# Reading a nanobody interface against adipose-secreted signaling protein

The starting design is a nanobody, a single antibody domain, directed at adipose-secreted signaling protein from Amniota. Every structure and binding change described here is a computer prediction, not an observation.

Target sequence: MVTQEKDGNFLVKVGFLKILHKYEITFLLPPVQSLGKDICAVPVPNLNLRVISITPVSEGYSVKCEYTAHKEGVLKEEMVLASETSDSTCVKVVVQARVMDRHHGTPMLLEGVRCIGAELEYDSEQSDWHGFD

Starting nanobody: QVQLVESGGGSVQAGGSLRLSCAASGVTGRISVMGWFRQAPGKQREFVAAILTRSGTTYYADSVKGRFTITRDNAKNTMYLQMDSLKPEDTAVYYCNALVKEPTGQIDEYWGQGTQVTVSS

Predicted starting complex, target first:
Amino acid sequence: MVTQEKDGNFLVKVGFLKILHKYEITFLLPPVQSLGKDICAVPVPNLNLRVISITPVSEGYSVKCEYTAHKEGVLKEEMVLASETSDSTCVKVVVQARVMDRHHGTPMLLEGVRCIGAELEYDSEQSDWHGFD
Amino acid sequence: QVQLVESGGGSVQAGGSLRLSCAASGVTGRISVMGWFRQAPGKQREFVAAILTRSGTTYYADSVKGRFTITRDNAKNTMYLQMDSLKPEDTAVYYCNALVKEPTGQIDEYWGQGTQVTVSS
Repeated sequence: MVTQEKDGNFLVKVGFLKILHKYEITFLLPPVQSLGKDICAVPVPNLNLRVISITPVSEGYSVKCEYTAHKEGVLKEEMVLASETSDSTCVKVVVQARVMDRHHGTPMLLEGVRCIGAELEYDSEQSDWHGFD
Repeated sequence: QVQLVESGGGSVQAGGSLRLSCAASGVTGRISVMGWFRQAPGKQREFVAAILTRSGTTYYADSVKGRFTITRDNAKNTMYLQMDSLKPEDTAVYYCNALVKEPTGQIDEYWGQGTQVTVSS
């Protein structure tokens, strides 16, 4: 679910995710006049949210990103989108999830959200637990 | 295919300056963003600075604002990072990064091999 805040920035709520899993998330942004058609993702200090593609569509922009559920609870990760051709404004997009711990089972994913893997640390803890003694 | 080659790394005393360069070659698509990341031993790679290639707009990590300046020579596909007032915490391997946007909207990411920067106290 995508909403635009009063400051012109966007909030993308992606629902419940499982801790230490990676997700591919696709969402639609409405057109932003100051950005035009040629937009790019600005690299920011956020290793847990990576923009994979930005495609112009009839209703704005289709954005695909890789999201790492690295911390339990409400997790917010930011991306910054800017015009490639104008040196004016950029737009912040906050991707918000509710990250569940490893004991709550597998959450039902919203449309546009797809699990693409688990981190090695998650699997390693499972192995140690099963390894036994 | 795109290749990024960093240069200009080295050792310097705290308070000193270094200038890093990144030359891009083999570019057949459109580079939309160029930037610098760094990684200290045992730490995660972190963002340092970026420049949008068409508009020239720049972005900086808070830890380097006012000390580092990113610039680009459009004619040579070469980007520079001027690093002033260096601190021991700036010690890291610095990586050049480039984002190439395909007509489909796909973003291809390329990394250089890294250049070591060491700042002694």

Residues are numbered sequentially along each chain, without an antibody numbering scheme.

The nanobody's third binding loop, CDR3, lies along a target strand, with G105 and I107 making backbone hydrogen bonds to target I54 and I52. Binder V33, F37, F47 and A50 gather around target P43. Binder R30 and K101 form salt bridges with target E84, while binder R54 pairs with target D38. Each step alters the running best, initially this design, and is compared with it.

## Step 1

Problem: What follows from L to F at position 99 and G to A at 105? Binder L99 grazes target A41, and binder G105 bonds to the backbone of target I54.

Solution: The pair is predicted to be harmless but no help, so the running best stays. F99 only brushes target A41 and V51. A105 loses the backbone bond and rests against target P56, perhaps an even trade.

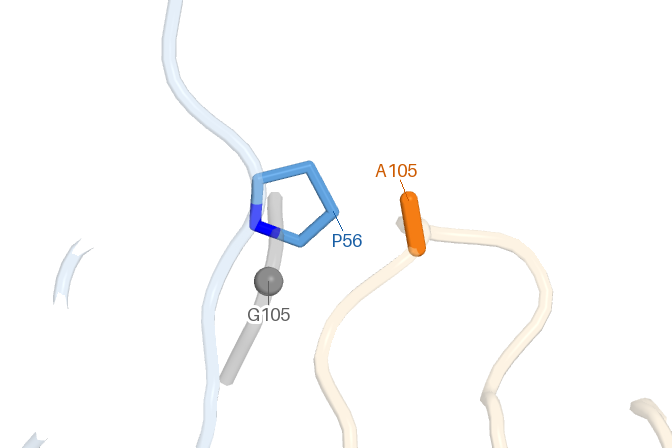
G to A at 105 near target P56, with the old binder overlaid on the new pose, the old side chain gray, the new orange and target residues blue. The close-ups each come from a single predicted structure, whose polar contacts are dashed; the text follows the consensus of the predictions, so the two can differ.

## Step 2

Problem: How does the design take Y to I at position 59, K to M at 101 and G to Q at 105? Binder Y59 leans on target V42. Binder K101 engages target E84 and the I39 backbone, and binder G105 bonds to target I54.

Solution: The predicted effect is strongly negative, and the changes are dropped. No reliable pose emerges. Methionine cannot keep lysine's salt bridge, but any of the three changes could be responsible.

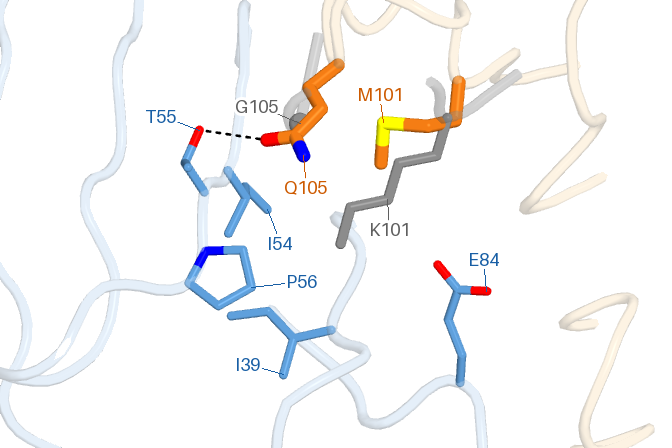
G to Q at 105 and K to M at 101, with target I39, I54 and E84.

## Step 3

Problem: What about R to P at position 54, Y to S at 59 and E to D at 109? Binder R54 pairs with target D38 and touches E84. Binder Y59 contacts target V42, and binder E109 skims target R50.

Solution: This variant ranks far worse and is discarded, its placement uncertain. Proline removes a positive charge beside acidic target residues and constrains the backbone, while serine gives up an aromatic ring. Either could plausibly hurt.

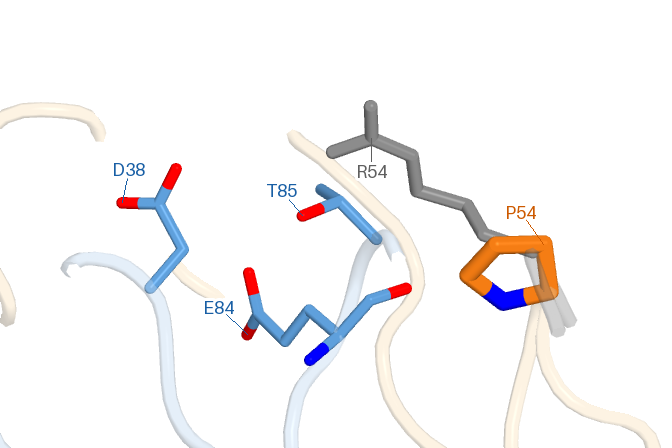
R to P at 54, with target D38, E84 and T85.

## Step 4

Problem: What comes of T to Y at position 104 and G to T at 105? The backbones of these binder residues hydrogen-bond to target T55 and I54, respectively.

Solution: The pair is computed to be unfavorable and is not kept. The model finds no dependable pose. Bulkier side chains may disturb the loop shape that lines up those bonds.

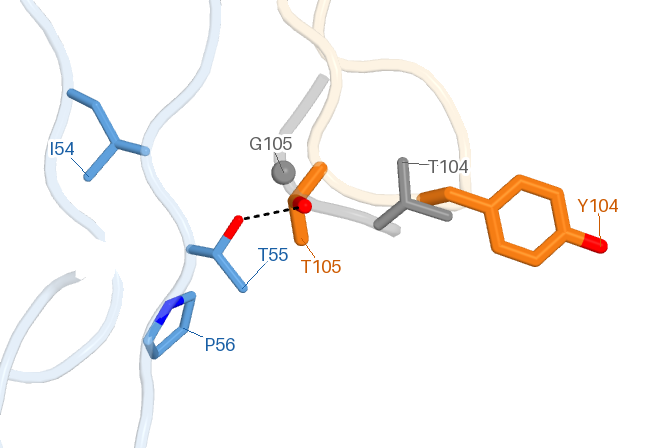
G to T at 105 and T to Y at 104, with target I54, T55 and P56.

## Step 5

Problem: Where do S to M at position 32, L to I at 99 and K to R at 101 lead? Binder S32 lightly touches target C40 and E84, and binder L99 grazes target A41. Binder K101 engages target I39 and E84.

Solution: The set is predicted to be very harmful and is left behind. With no trustworthy pose, the cause is unclear, though keeping a positive charge at 101 does not protect this combination.

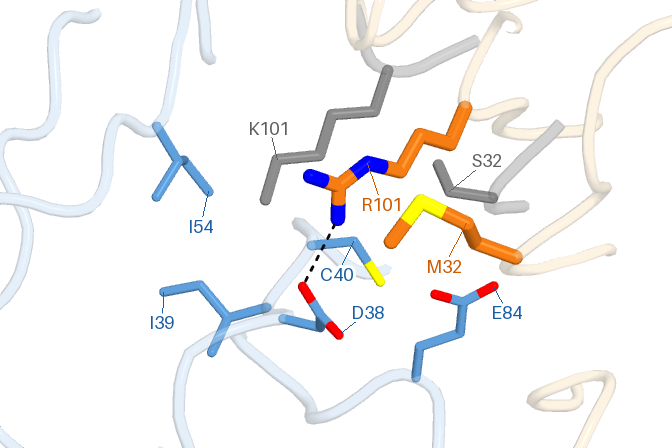
K to R at 101 and S to M at 32, with target I39, C40 and E84.

## Step 6

Problem: What happens with L to D at position 99, K to Y at 101 and E to Y at 102? Binder L99 skims target A41, binder K101 bonds to target I39 and E84, and binder E102 has no steady partner.

Solution: The predicted effect is positive, and this becomes the running best. Y101 lies against target C40 and hydrogen-bonds to the A41 backbone. D99 stays marginal and Y102 makes no lasting contact. Elsewhere, binder S32, T57 and G105 gain hydrogen bonds to target E84, D87 and S53, respectively. Together these may outweigh the lost salt bridge, though no single change can claim the credit.

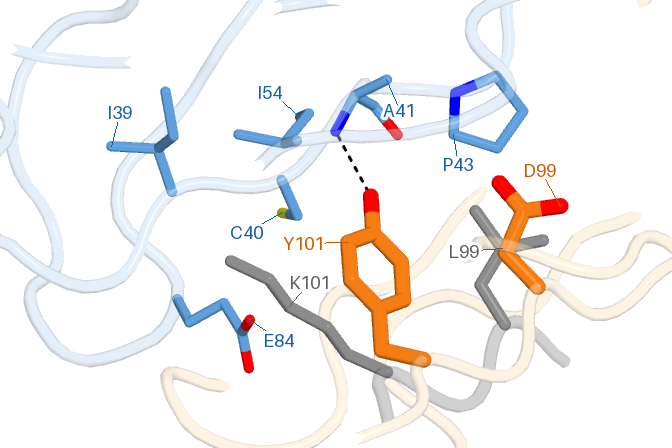
K to Y at 101 and L to D at 99, with target C40, A41 and E84.

## Step 7

Problem: How do S to T at position 32 and Q to R at 106 fare? Binder S32 hydrogen-bonds to target E84, and binder Q106 brushes target I52 and S53.

Solution: The design ranks better, and both changes carry forward. T32 packs against target E84 instead of bonding to it, while R106 remains peripheral. Binder Y101 leaves target C40 and A41 to rest on I54 and bond to its backbone. That shift may reinforce CDR3's hold on the strand.

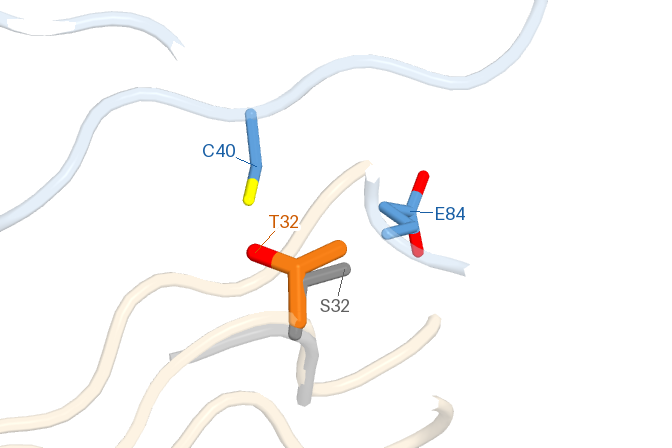
S to T at 32, with target C40 and E84.

## Step 8

Problem: What results from A to T at position 50 and R to Q at 54? Binder A50 sits against target P43, and binder R54 now forms salt bridges with target D38 and E84.

Solution: The pair is computed to be highly unfavorable, so the running best stands. Q54 still touches target E84 but has no charge for salt bridges. T50 keeps target P43, yet binder F37 and F47 lose it, and F47 also loses P45. Binder Y101 returns to target C40 and A41. Lost charge pairing and looser aromatic packing probably both contribute.

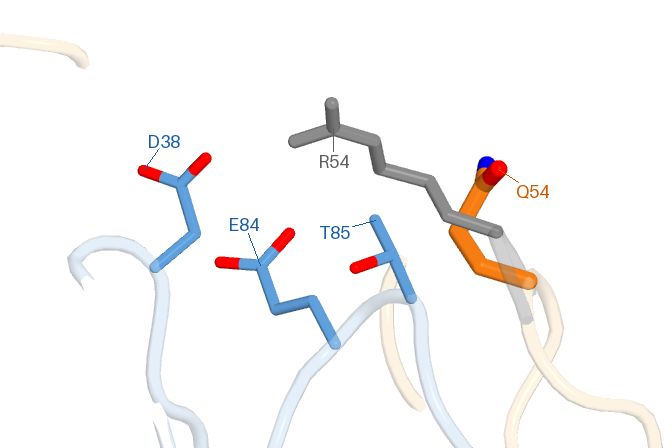
R to Q at 54, with target D38, E84 and T85.

## Step 9

Problem: What do Y to F at position 59 and G to S at 105 do? Binder Y59 leans on target V42, and the binder G105 backbone bonds to target S53 and I54.

Solution: The predicted effect is sharply negative, and neither is retained. F59 keeps target V42 and adds C90. S105 bonds to target T55 in place of S53 and I54, while binder Y101 retreats from target I54 to C40 and A41. A weakened strand pairing is a likely cause, although the missing tyrosine hydroxyl could matter too.

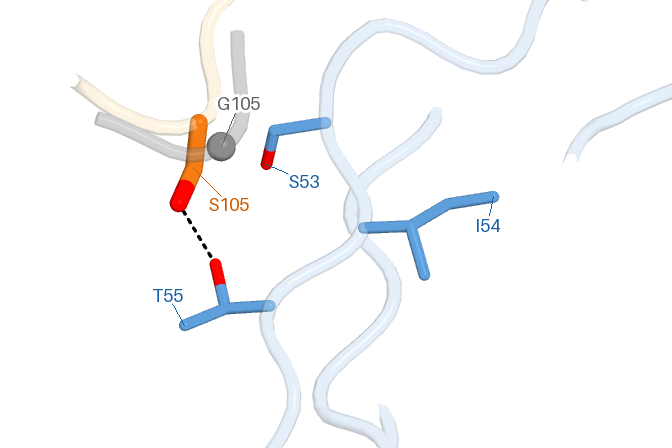
G to S at 105, with target S53, I54 and T55.

## Step 10

Problem: How about L to N at position 52, G to S at 105 and I to L at 107? Binder L52 touches target C40. Binder G105 and I107 make backbone bonds along target I52 to I54, where the I107 side chain also nestles.

Solution: The variant ranks much worse and is set aside, with no settled pose. It may suffer from altering both strand-pairing residues while making a hydrophobic contact polar.

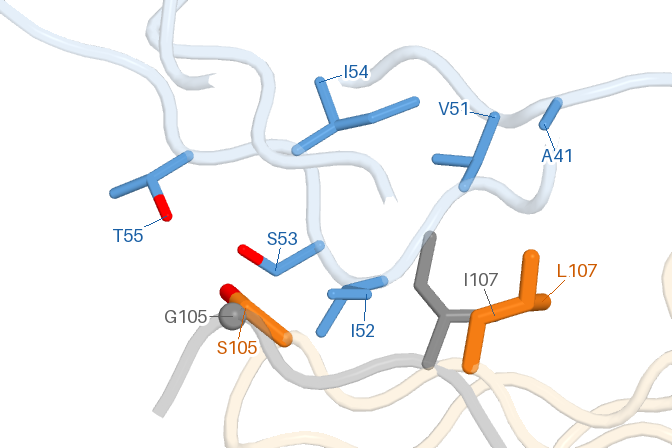
I to L at 107 and G to S at 105, with target I52, S53 and I54.

## Step 11

Problem: What is the effect of R to H at position 54 and S to E at 55? Binder R54 pairs with target D38 and E84. Binder S55 bonds to the target E84 backbone and touches T85 and S86.

Solution: These changes are predicted to be very harmful and go no further. The pose is unresolved, but repulsion is plausible: histidine is mostly neutral, and glutamate brings negative charge to an acidic patch.

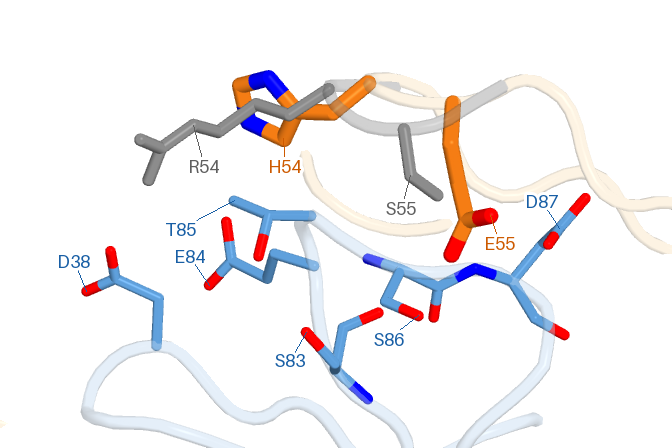
S to E at 55 and R to H at 54, with target D38, E84 and D87.

## Step 12

Problem: What follows from T to H at position 57, Y to Q at 59 and I to L at 107? Binder T57 grazes target D87, binder Y59 contacts target V42, and binder I107 lies along target I52 to I54.

Solution: The set is computed to be strongly unfavorable and is dropped. H57 stays marginal, and Q59 only skims target V42 to V44. L107 keeps the backbone bond to target I52 but trades S53 for V51. Binder L52 and S55 pick up target V42 and D87, apparently too little to offset losing the ring or reshaping the strand contact.

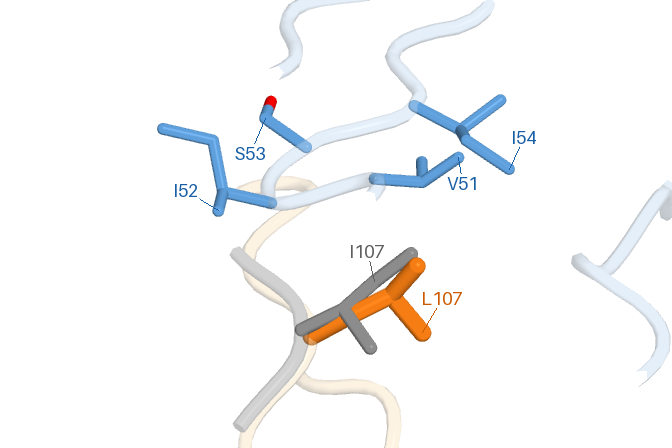
I to L at 107, with target V51, I52, S53 and I54.

## Step 13

Problem: Where do V to T at position 33, L to M at 52 and S to Q at 55 lead? Binder V33 touches target C40 and P43, and binder L52 touches C40. Binder S55 lies along target E84 to S86.

Solution: The combination is predicted to be helpful and becomes the running best. Q55 keeps the backbone bond to target E84 and adds hydrogen bonds to the S83 and S86 backbones. T33 and M52 sit against target P43, joined by binder Y59, while binder T32 takes up target C40. Binder F37 and F47 leave target P43 but both touch P45. Glutamine's longer reach is a plausible contributor, though it is never tested alone.

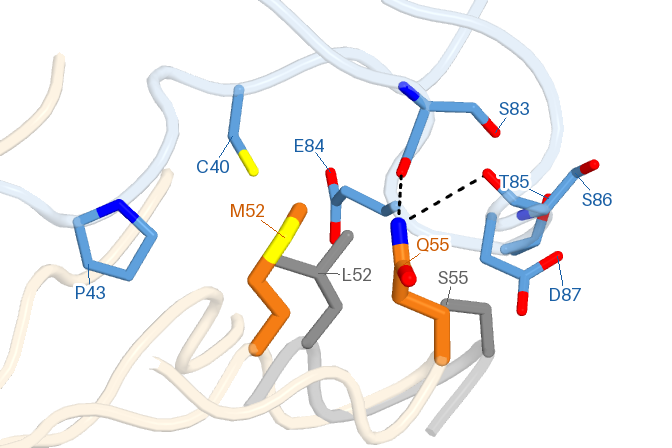
S to Q at 55 and L to M at 52, with target P43, S83, E84 and S86.

## Step 14

Problem: How does the design respond to T to E at position 33 and A to Y at 50? Both binder residues rest against target P43.

Solution: It ranks far worse, and the changes are discarded. No convincing pose appears. A charge and a large ring may be hard to fit around this nonpolar proline.

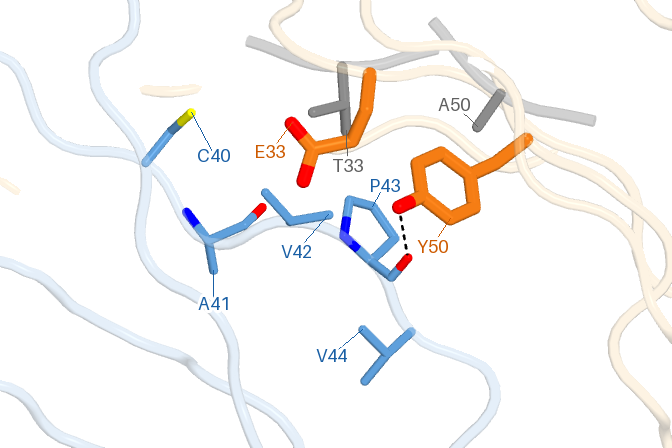
T to E at 33 and A to Y at 50, with target V42, P43 and V44.

## Step 15

Problem: What comes of Y to G at position 59, R to H at 106 and I to L at 107? Binder Y59 covers target V42 to V44, binder R106 brushes target I52 and S53, and binder I107 lies along target I52 to I54.

Solution: The predicted effect is heavily negative, so the running best holds. The model cannot place this variant reliably. Glycine removes a broad packing surface, and leucine may suit the strand less well than isoleucine.

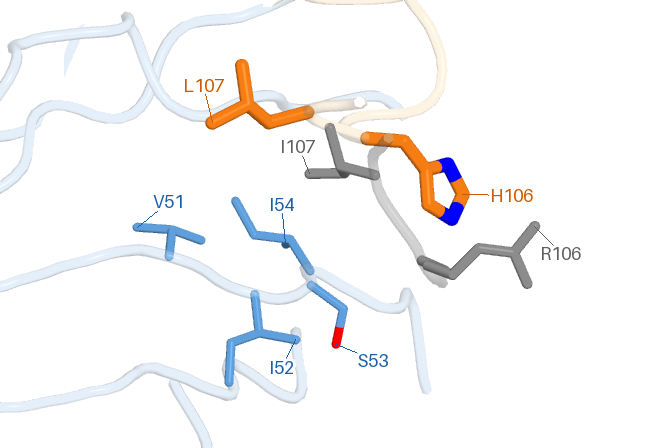
I to L at 107 and R to H at 106, with target I52, S53 and I54.

## What this target wants

The overall best is the step 13 design, which also carries the changes from steps 6 and 7. It ranks far better than the start, and its predicted interface is moderately confident.

Final nanobody: QVQLVESGGGSVQAGGSLRLSCAASGVTGRITTMGWFRQAPGKQREFVAAIMTRQGTTYYADSVKGRFTITRDNAKNTMYLQMDSLKPEDTAVYYCNADVYYPTGRIDEYWGQGTQVTVSS

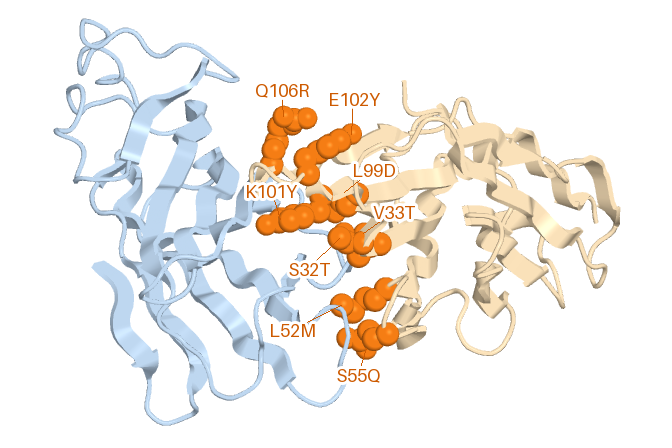
The whole final complex, with the target pale blue, the binder pale orange and side chains that differ from the start as orange spheres.

Along the target's I52 to I54 strand, the predictions favor backbone pairing through binder G105 and I107, supported by Y101. Alanine at 105 is tolerated in one pairing, but variants with larger residues there, or leucine at 107, all rank worse.

Around target V42 to P45, they favor a mostly nonpolar cradle: compact binder T33 and A50, flexible M52, and aromatic F37, F47 and Y59. Every variant replacing Y59 or enlarging A50 ranks far worse.

At acidic target D38 and E84, they favor positive binder R30 and R54, with T32 alongside and neutral Q55 bonding to the nearby target backbone. Avoid removing the charge at 54 or adding an acid at 55. Since changes always come in groups, these preferences are inferences from combinations.